Side-chain changes in a minibinder against NADH:flavin oxidoreductase/NADH oxidase

The starting design is a 66-residue minibinder of four helices, which sits against a largely loop-built surface of its target, an NADH:flavin oxidoreductase/NADH oxidase. All structures and changes in binding described here are computed, not measured.

Target sequence: MTDLETGRAAATLSRPFTVRGLTSRNRIAMAPMTRQFSPDGVPGRDVADYYTRRAAGGVGLIITEGTYIDHDSAGTSDRVPRFHGEDAFAGWADVVDSVHGAGGTIVPQLWHVGVTRTEGAPPVADAEPVGPSGVSLTGEPKGRAMTQKDLDDVIAAFADAAAAAERLGFDGVELHGAHGYLIDQFLWAGSNRRTDAYGGDLVARTRFAAEIVAACRAAVSDSFPLFFRMSQWKMNAYEAKLARTPAELDALLTPLAEAGVDVFHASTRRYWLPEFDDSDLNLAGWVKKISGRPTVTVGSVGLDGDFFSAFAGNGSGVTGVDQLLDRMERDEFDLVAVGRALIADPEWAAKTLHGRTGDITPFDAEMLKTLR

Starting binder sequence: MLKELFDLYYEGKDAEAFAEVLAEFLKEDDGEDSSAYKAMKKQVENKDYTIDDLQFYFHALFVEGE

Co-folded model of the target and the binder:
Amino acid sequence: MTDLETGRAAATLSRPFTVRGLTSRNRIAMAPMTRQFSPDGVPGRDVADYYTRRAAGGVGLIITEGTYIDHDSAGTSDRVPRFHGEDAFAGWADVVDSVHGAGGTIVPQLWHVGVTRTEGAPPVADAEPVGPSGVSLTGEPKGRAMTQKDLDDVIAAFADAAAAAERLGFDGVELHGAHGYLIDQFLWAGSNRRTDAYGGDLVARTRFAAEIVAACRAAVSDSFPLFFRMSQWKMNAYEAKLARTPAELDALLTPLAEAGVDVFHASTRRYWLPEFDDSDLNLAGWVKKISGRPTVTVGSVGLDGDFFSAFAGNGSGVTGVDQLLDRMERDEFDLVAVGRALIADPEWAAKTLHGRTGDITPFDAEMLKTLR
Amino acid sequence: MLKELFDLYYEGKDAEAFAEVLAEFLKEDDGEDSSAYKAMKKQVENKDYTIDDLQFYFHALFVEGE
């Protein structure tokens, strides 16, 4: 008999999670992490093996690295996987099959980098960077402002990618609406200076994202969930906020939920930090409370003693792990995404669920250089 | 410091300046006991980096926040 050491982590994190036709066997997700090991944009067997090791290691849901939709300006590297073309799709189909064979569920993170595209970068060197207003995240002129035709083309490209993900056997999709990439460039007042229906107040700034969500919802079956990744912080501005109050957060979330978002992925750099005054709820907790939708929390899970002191039996004063489990027991969020800790240890989930945290391999940044 | 790192990341040209500023940022943001800072400090001390490695490292840790 394999000893399943029953513990607080196992009781809380082993509960299955279901949304539409997706069932994750537990509450542990792999966070989307760009790895750039897909030459010519094609994920190979090494990528399939990489994700499969996490599924075999007990991860319930894999959210892949960002993968570019079929738009000439979507990318900025030919080592990031494409989510278009027969060759890339064949690679992704192998990834899905292999992850499913190991008992995991998997969704691709669909990505358009917007104005963060480097001028002249592959795969389409002549494609201009595009964004809401033709300015970089810091406000300098860059690329061009998207026309209505550009908006329509990108909306269609996201929907086509979502439909393709369903045909390939993925369990859903995640839309990358965070960190200052294209969708977030429309959401954030710092990057959206438009004066048409796609700019202005917070609700107006959601219009592009909501149209993408609605188009993806229409392109996929009722069994196929849509995840939306959002963040307050941007790659260039950690103190940025889309919403400074619960009321503003409601204004942001309502158009997205009504358009068809099933799960919000609330990106934070540190999951334990309260989002607004007078509450200990983090962003994922507030998003769940306000939207009524399941949420994913993330941010430094399993790093630098976050988890170890609770399992080491060092006494009652245990740090962020107690807080994580307390929050999940209060239903503040539904899934916990794990990043760097899963790069370090493919078996992190199983070790955590079975009380073997002393066996977890610590993260070392050198580990980013290979697909371990 | 973040604006300076973003500029160095975006330009992709001055690996030594990027590595030094990135190490100082990791010290402030993650702390001097963090595994990320220790790894970057070792690379800076040994001059064991390329511009591509630094861009990849910065992206994974600070653009994605994972």
């Amino acid at each position: 008999m394999t000893d399943l050491e029953t513990g607080r982590a196992a009781a809380t994190l082993s509960r299955p999670f279901t949304v539409r036709g997706l069932t994750s066997r537990n509450r542990i997700a792999m966070a989307p992490m760009t790895r750039q090991f897909s030459p010519d944009g094609v994920p190979g067997r090494d990528v399939a093996d990489y994700y499969t090791r996490r599924a075999a290691g007990g991860v319930g849901l894999i959210i892949t690295e960002g993968t570019y939709i079929d738009h000439d300006s979507a990318g900025t590297s030919d080592r990031v996987p494409r989510f278009h073309g027969e060759d890339a799709f064949a690679g992704w189909a192998d990834v899905v099959d292999s992850v499913h064979g190991a008992g995991g569920t998997i969704v691709p993170q669909l990505w358009h980098v917007g104005v963060t595209r480097t001028e002249g970068a592959p795969p389409v060197a002549d494609a201009e960077p595009v964004g809401p207003s033709g300015v970089s995240l810091t406000g300098e002129p860059k690329g061009r402002a998207m026309t209505q035709k550009d908006l329509d083309d990108v909306i269609a490209a996201f929907a086509d990618a979502a439909a393709a993900a369903e045909r390939l056997g993925f369990d859903g999709v995640e839309l990358h609406g965070a960190h200052g990439y294209l969708i977030d460039q429309f959401l954030w007042a710092g990057s959206n200076r438009r004066t048409d229906a796609y700019g202005g107040d917070l609700v107006a700034r959601t219009r592009f994202a909501a149209e993408i969500v609605a188009a993806c919802r229409a392109a996929v079956s009722d069994s196929f969930p849509l995840f939306f990744r959002m963040s307050q912080w941007k790659m260039n501005a950690y103190e940025a906020k889309l919403a400074r109050t619960p009321a503003e957060l409601d204004a942001l979330l309502t158009p997205l939920a009504e358009a068809g978002v099933d799960v919000f992925h609330a990106s934070t750099r540190r999951y334990w930090l309260p989002e607004f005054d007078d509450s200990d709820l983090n962003l994922a907790g507030w998003v769940k409370k306000i939207s009524g939708r399941p949420t994913v929390t993330v941010g430094s899970v399993g790093l630098d003693g976050d988890f170890f002191s609770a399992f080491a039996g060092n006494g009652s004063g245990v740090t962020g792990v107690d807080q994580l489990l307390d929050r999940m027991e209060r239903d503040e969020f539904d899934l916990v995404a794990v990043g760097r800790a899963l790069i370090a240890d493919p078996e992190w989930a199983a070790k955590t669920l079975h009380g073997r945290t002393g066996d977890i391999t610590p993260f070392d940044a050198e580990m980013l250089k290979t697909l371990r | 410091m973040l604006k300076e790192l973003f500029d160095l990341y975006y330009e992709g040209k001055d690996a030594e300046a990027f590595a030094e500023v990135l190490a100082e940022f990791l010290k402030e943001d993650d702390g001097e006991d963090s595994s990320a800072y220790k790894a970057m400090k070792k690379q800076v001390e040994n001059k064991d980096y390329t511009i591509d490695d630094l861009q990849f490292y910065f992206h994974a840790l600070f653009v994605e926040g994972e």

The binder's fourth helix supplies much of the contact. Its Phe56, Tyr57 and Ala60 gather around target Leu368, while Leu61 through Glu64 reach target Arg340, Tyr238, His179, Met235, Met33 and Thr34. The first helix rests on the target loop from Met235 to Tyr238, and Asp29 in the second pairs with target Arg269 and Arg270. Each step alters the best design so far, called the parent.

With V63S, the binder is predicted to hold the target less firmly. Val63, in the fourth helix, lies against target Met235 and hydrogen bonds through its backbone to His179. Serine could keep that bond but offers little nonpolar surface to a methionine. This is only a possible cause, since the variant cannot be placed reliably.

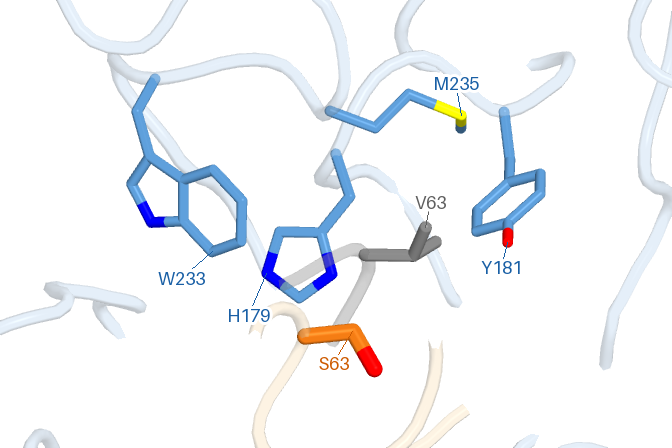
V63S overlaid on the parent's pose near target His179, Tyr181, Trp233 and Met235, with the old side chain gray, the new one orange and target residues blue. Each close-up shows one of several predicted models, with close polar atoms joined by dashes; the text follows the consensus of the predictions, so the two can differ.

The effect of L61D is to reduce predicted engagement relative to the parent. Binder Leu61 leans on target Arg340, where an aspartate might seem a natural partner, yet no dependable pose emerges. Leucine may be valued for nonpolar contact with the arginine's long side chain, and it stays.

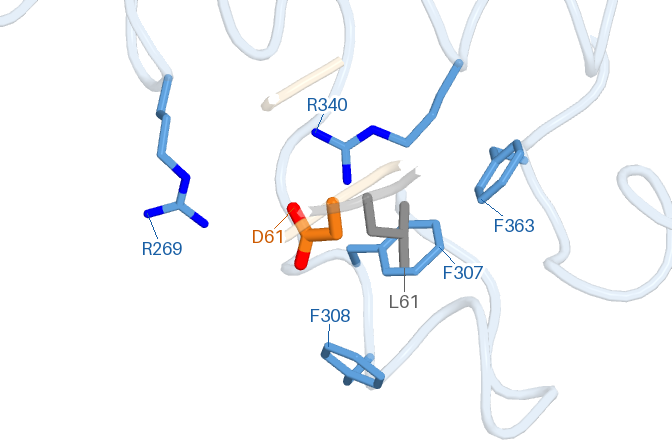
L61D with target Arg269, Phe307, Phe308, Arg340 and Phe363.

Y57L is expected to leave affinity about intact. Leucine meets target Ala365 and Leu368 just as the binder's tyrosine does, suggesting that this helical patch needs nonpolar contact but not a ring. Without a gain, the change is not kept.

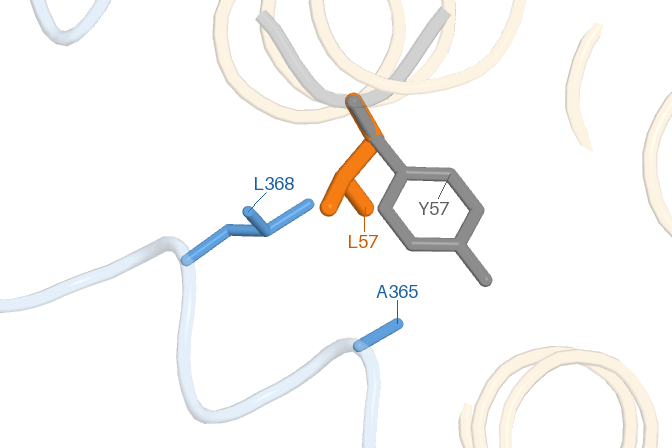
Y57L beside target Ala365 and Leu368.

Against the parent, the F56V variant roughly ties on predicted affinity. The shorter valine touches target Gln36 instead of Leu368, and binder Asp48 gains a salt bridge to target Lys369. These exchanges may offset one another, and the starting design remains the parent.

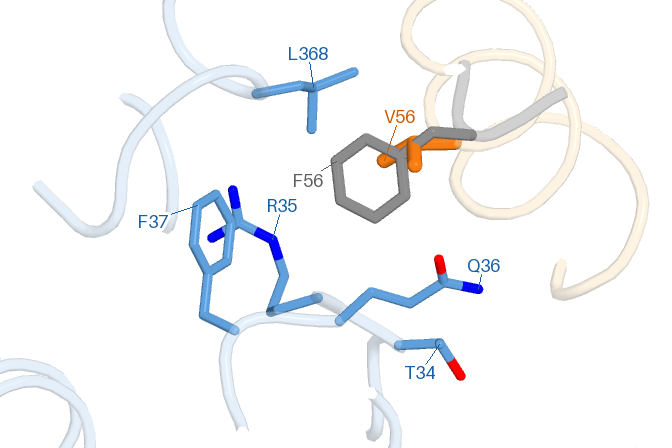
F56V among target Thr34, Arg35, Gln36, Phe37 and Leu368.

The modelled interaction benefits from F56L, which is carried forward. Leucine, unlike valine, preserves the contact with target Leu368. Binder Tyr57 now reaches target Lys369, and binder His59 hydrogen bonds to target Thr34. The binder's Glu66 trades a salt bridge to target Arg229 and a backbone bond to Arg340 for a backbone bond to Gly299. The gain may come from this resettling of the fourth helix and tail.

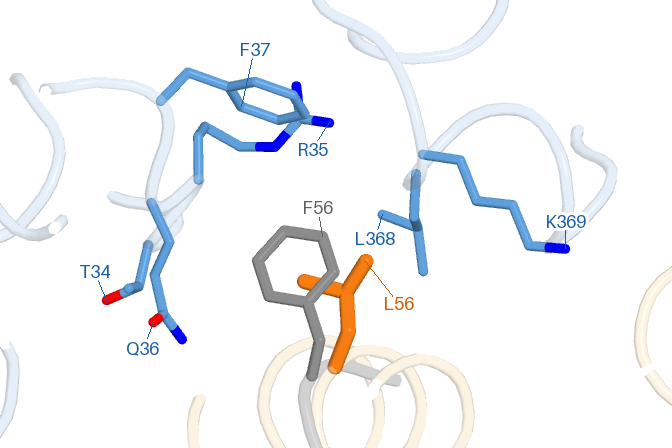
F56L with target Thr34, Arg35, Gln36, Phe37, Leu368 and Lys369.

After Q43S+E64N, the binder is predicted to bind more loosely, and neither change is kept. In the parent, Gln43 of the third helix hydrogen bonds to target Glu366, and Glu64 of the fourth to target Thr34. Both replacements are shorter and may fall short of these partners, but the variant's placement is uncertain and the two effects cannot be separated.

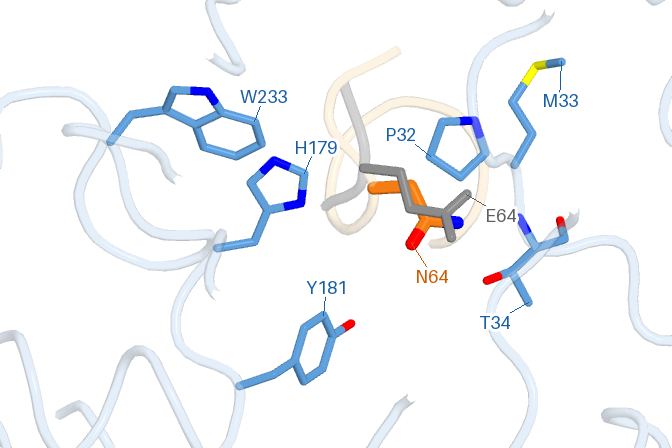
E64N near target Pro32, Met33, Thr34, His179, Tyr181 and Trp233.

With E66D, the binder is computed to hold the target about as firmly. Its terminal glutamate bonds to the backbone of target Gly299, touches Gly339 and pairs with Arg340, whereas aspartate retains only the Gly339 contact. The contacts do not explain why this costs so little. Glu66 stays.

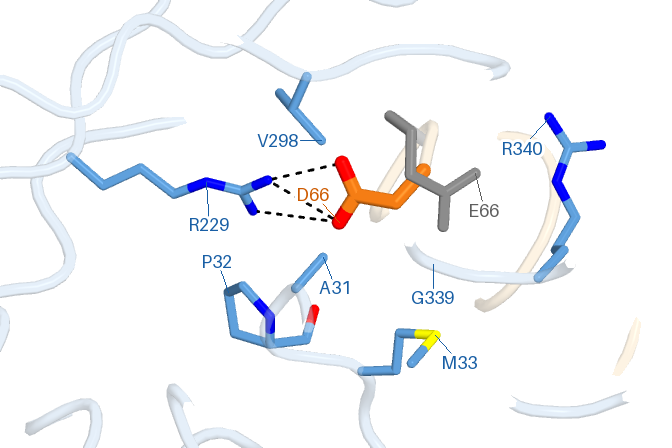
E66D with target Ala31, Pro32, Met33, Arg229, Val298, Gly339 and Arg340.

D30E improves predicted engagement and gives the next parent. Asp30, in the binder's second helix, forms a salt bridge with target Arg340, while the longer glutamate only grazes Arg270 and Arg340. The benefit may therefore be indirect. Binder Tyr57 gains a hydrogen bond to target Glu366 and cedes its contact with Lys369 to binder Leu56, although binder Leu61 leaves target Phe363.

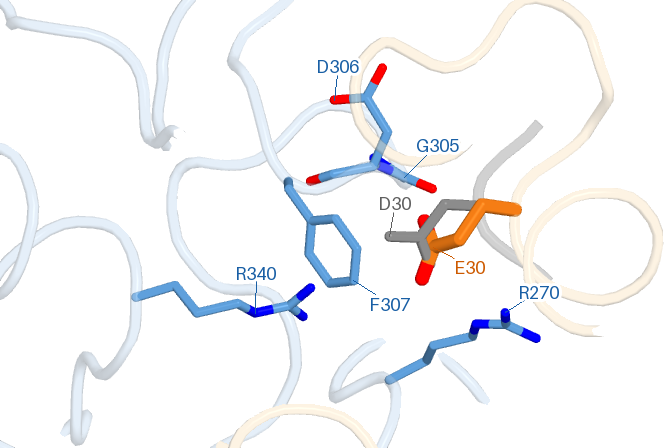
D30E near target Arg270, Gly305, Asp306, Phe307 and Arg340.

A39F+L56F is expected to raise affinity, and both changes are adopted. Ala39 in the binder's third helix has no lasting contact, but phenylalanine there spreads across target Ala365, Glu366 and Lys369. The restored binder Phe56 keeps target Leu368 and exchanges Lys369 for Thr34, Arg35 and Gln36. The whole binder shifts, bringing its Phe6 onto target Leu137 and Thr138 and its Tyr10 onto Ser136, while salt bridges to target Arg270 and Lys369 lapse. Broader packing plausibly explains the gain, which belongs to the pair.

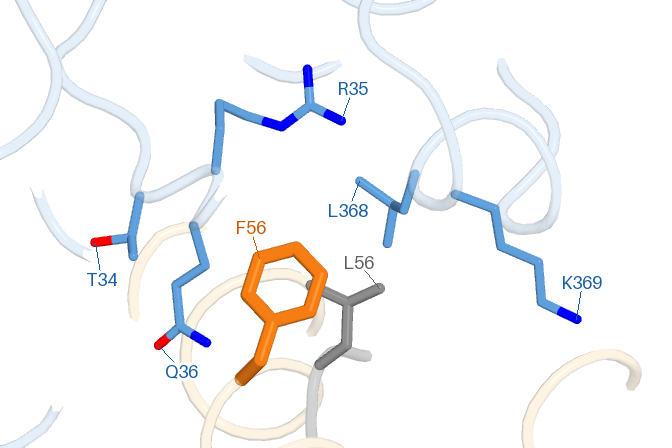
L56F among target Thr34, Arg35, Gln36, Leu368 and Lys369.

Against this parent, the D52E+F56L variant loses heavily on predicted affinity. Asp52 in the binder's fourth helix forms a salt bridge with target Arg79; glutamate merely touches that arginine and approaches the like charge of target Asp78. Binder Leu56 misses target Gln36 and Leu368, and bonds to target Tyr238 and Thr118 disappear. Because leucine is favored in the earlier parent, the cause could be charge repulsion, a poorer fit for leucine in the shifted pose, or both.

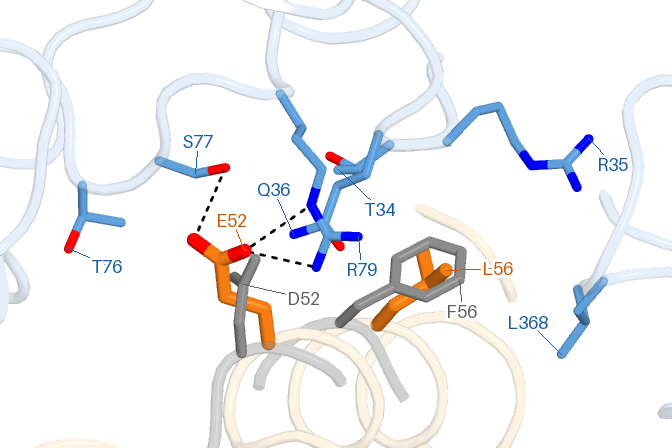
D52E+F56L with target Thr34, Arg35, Gln36, Thr76, Ser77, Arg79 and Leu368.

The predicted interaction suffers with D53Q. Binder Asp53 also pairs with target Arg79, whereas neutral glutamine only brushes target Gln36. Contacts with target Ala237 and Tyr238 are lost as well. Negative charge seems to help secure the fourth helix here, and the aspartate is retained.

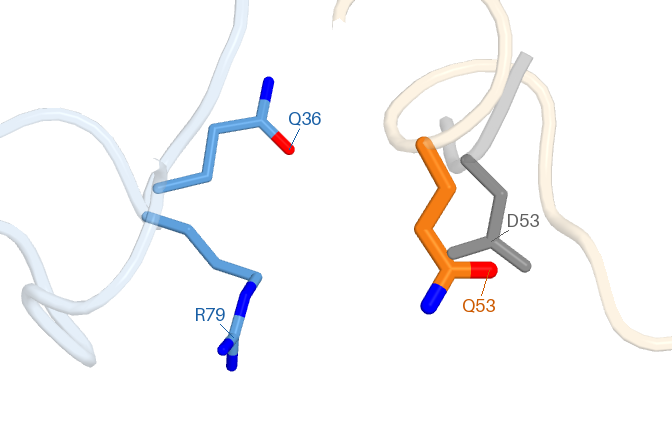
D53Q beside target Gln36 and Arg79.

After D29G, binding is expected to be looser. Binder Asp29 hydrogen bonds to target Tyr238 and pairs with Arg269, and glycine replaces neither link. Binder Leu2 and Phe25 also lose contacts on the target loop bearing Tyr238. Glycine's flexibility may further unsettle the second helix, and the parent stands.

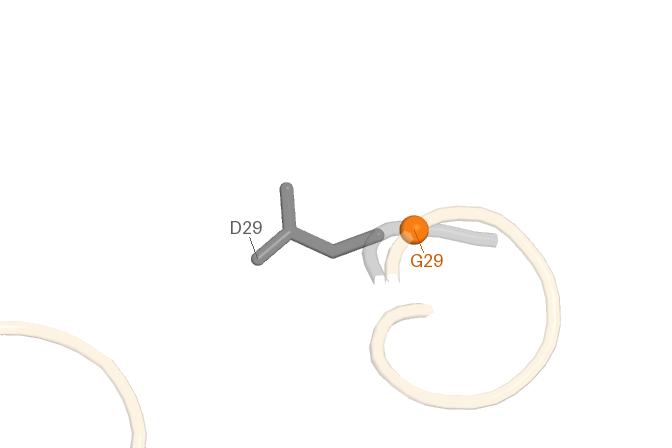
D29G with the parent overlaid on the variant's pose and no target residue near enough to draw.

With A36K, the binder is predicted to hold the target far less firmly. Ala36 in its third helix makes only glancing contact with target Arg340 and Ala365. Lysine puts a positive charge beside that arginine, and binder Leu2 and Phe25 come away from target Tyr238. Repulsion and added bulk probably disturb the binder's seating.

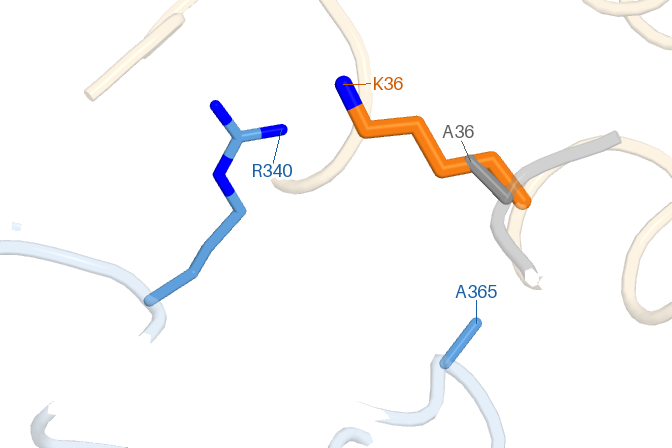
A36K next to target Arg340 and Ala365.

The effect of F56W is a large reduction in predicted engagement. Tryptophan keeps the phenylalanine's partners, adds target Phe37 and hydrogen bonds to the backbone of Thr34. Elsewhere, however, binder Leu2 loses target Ala237, and binder Phe25 and Asp29 lose target Tyr238. The larger ring may gain its local contacts at the expense of the overall fit, and Phe56 stays.

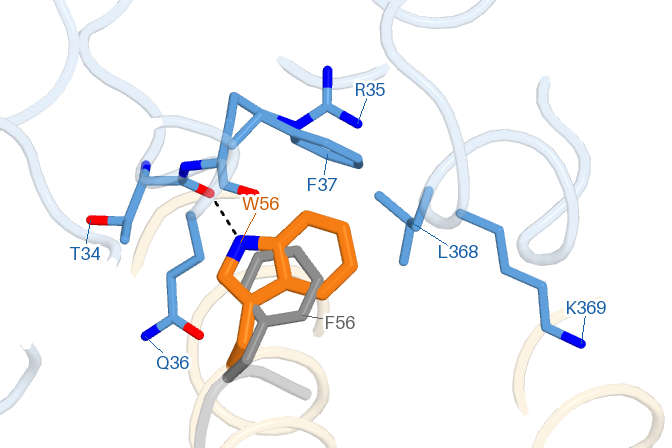
F56W among target Thr34, Arg35, Gln36, Phe37, Leu368 and Lys369.

Y10Q is expected to raise affinity greatly, and the variant becomes the parent. Tyr10 in the binder's first helix rests against target Ser136 and Lys142. Glutamine still touches Lys142 but also hydrogen bonds to it, and makes a backbone hydrogen bond with target Thr118. Binder Phe6 gains target Thr116, and binder Asp52 bonds to target Gln36. A flexible amide appears to suit these polar loops better than an aromatic ring.

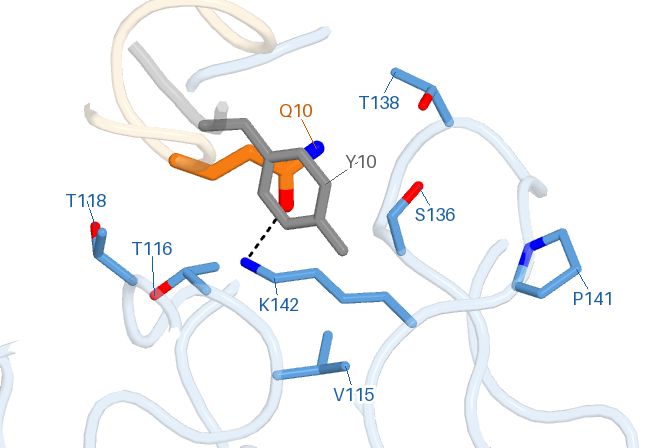
Y10Q with target Val115, Thr116, Thr118, Ser136, Thr138, Pro141 and Lys142.

Against the new parent, the F39V variant loses by a wide margin on predicted affinity. Valine reaches target Glu366 but not Ala365 or Lys369. Binder Phe6 and Gln10 lose target Thr116 and Thr118, respectively, and new bonds to target Arg270 and Thr34 evidently do not compensate. Made alone, this change suggests that the reach of binder Phe39 helps maintain the pose.

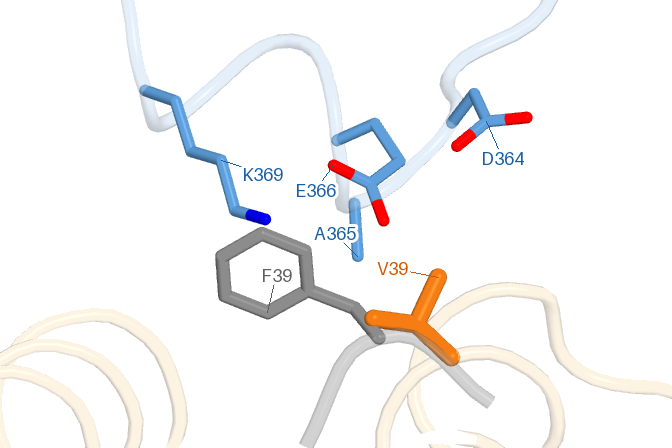
F39V beside target Asp364, Ala365, Glu366 and Lys369.

The best design overall is Y10Q+D30E+A39F, with binder position 56 back at its original phenylalanine. Its predicted binding is far better than that of the starting design, and its interface is modelled with confidence.

Final binder sequence: MLKELFDLYQEGKDAEAFAEVLAEFLKEDEGEDSSAYKFMKKQVENKDYTIDDLQFYFHALFVEGE

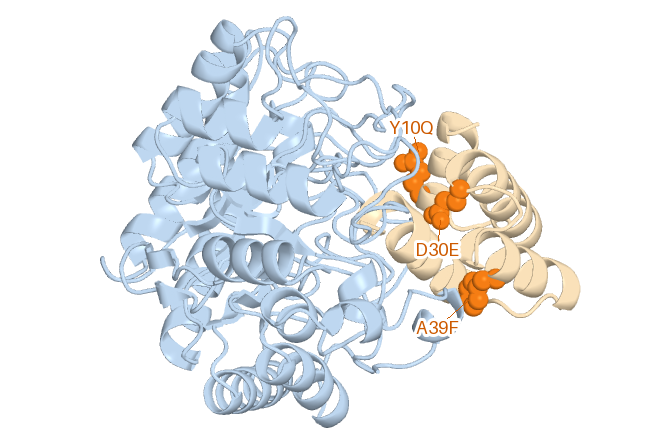
The final complex, with the target pale blue, the binder pale orange and the side chains changed by Y10Q+D30E+A39F as orange spheres.

The predictions favor a binder whose fourth helix combines nonpolar packing with well-placed acids: Leu61 by target Arg340 and Leu368, Val63 against target Met235, and Asp52 and Asp53 facing target Arg79. Binder Glu64 bonds to target Thr34, although it and Asp52 are varied only alongside other changes. Binder position 56 suits leucine or phenylalanine depending on the pose, while positions 57 and 66 tolerate leucine and aspartate in the parents tested.

On the other helices, the predictions favor a hydrogen-bonding Gln10 by target Lys142, a broad Phe39 across target Ala365, Glu366 and Lys369, and acidic Asp29 and Glu30, which pair with target Arg269 and Arg340 in the final model. They disfavor positive charge at binder position 36, tryptophan at 56, a small side chain at 39, the polar replacements tried at 61 and 63, and loss of the acid at 29 or 53. Several variants with weaker predicted binding also give up contacts around target Tyr238, so a local gain is best weighed against its effect on that loop.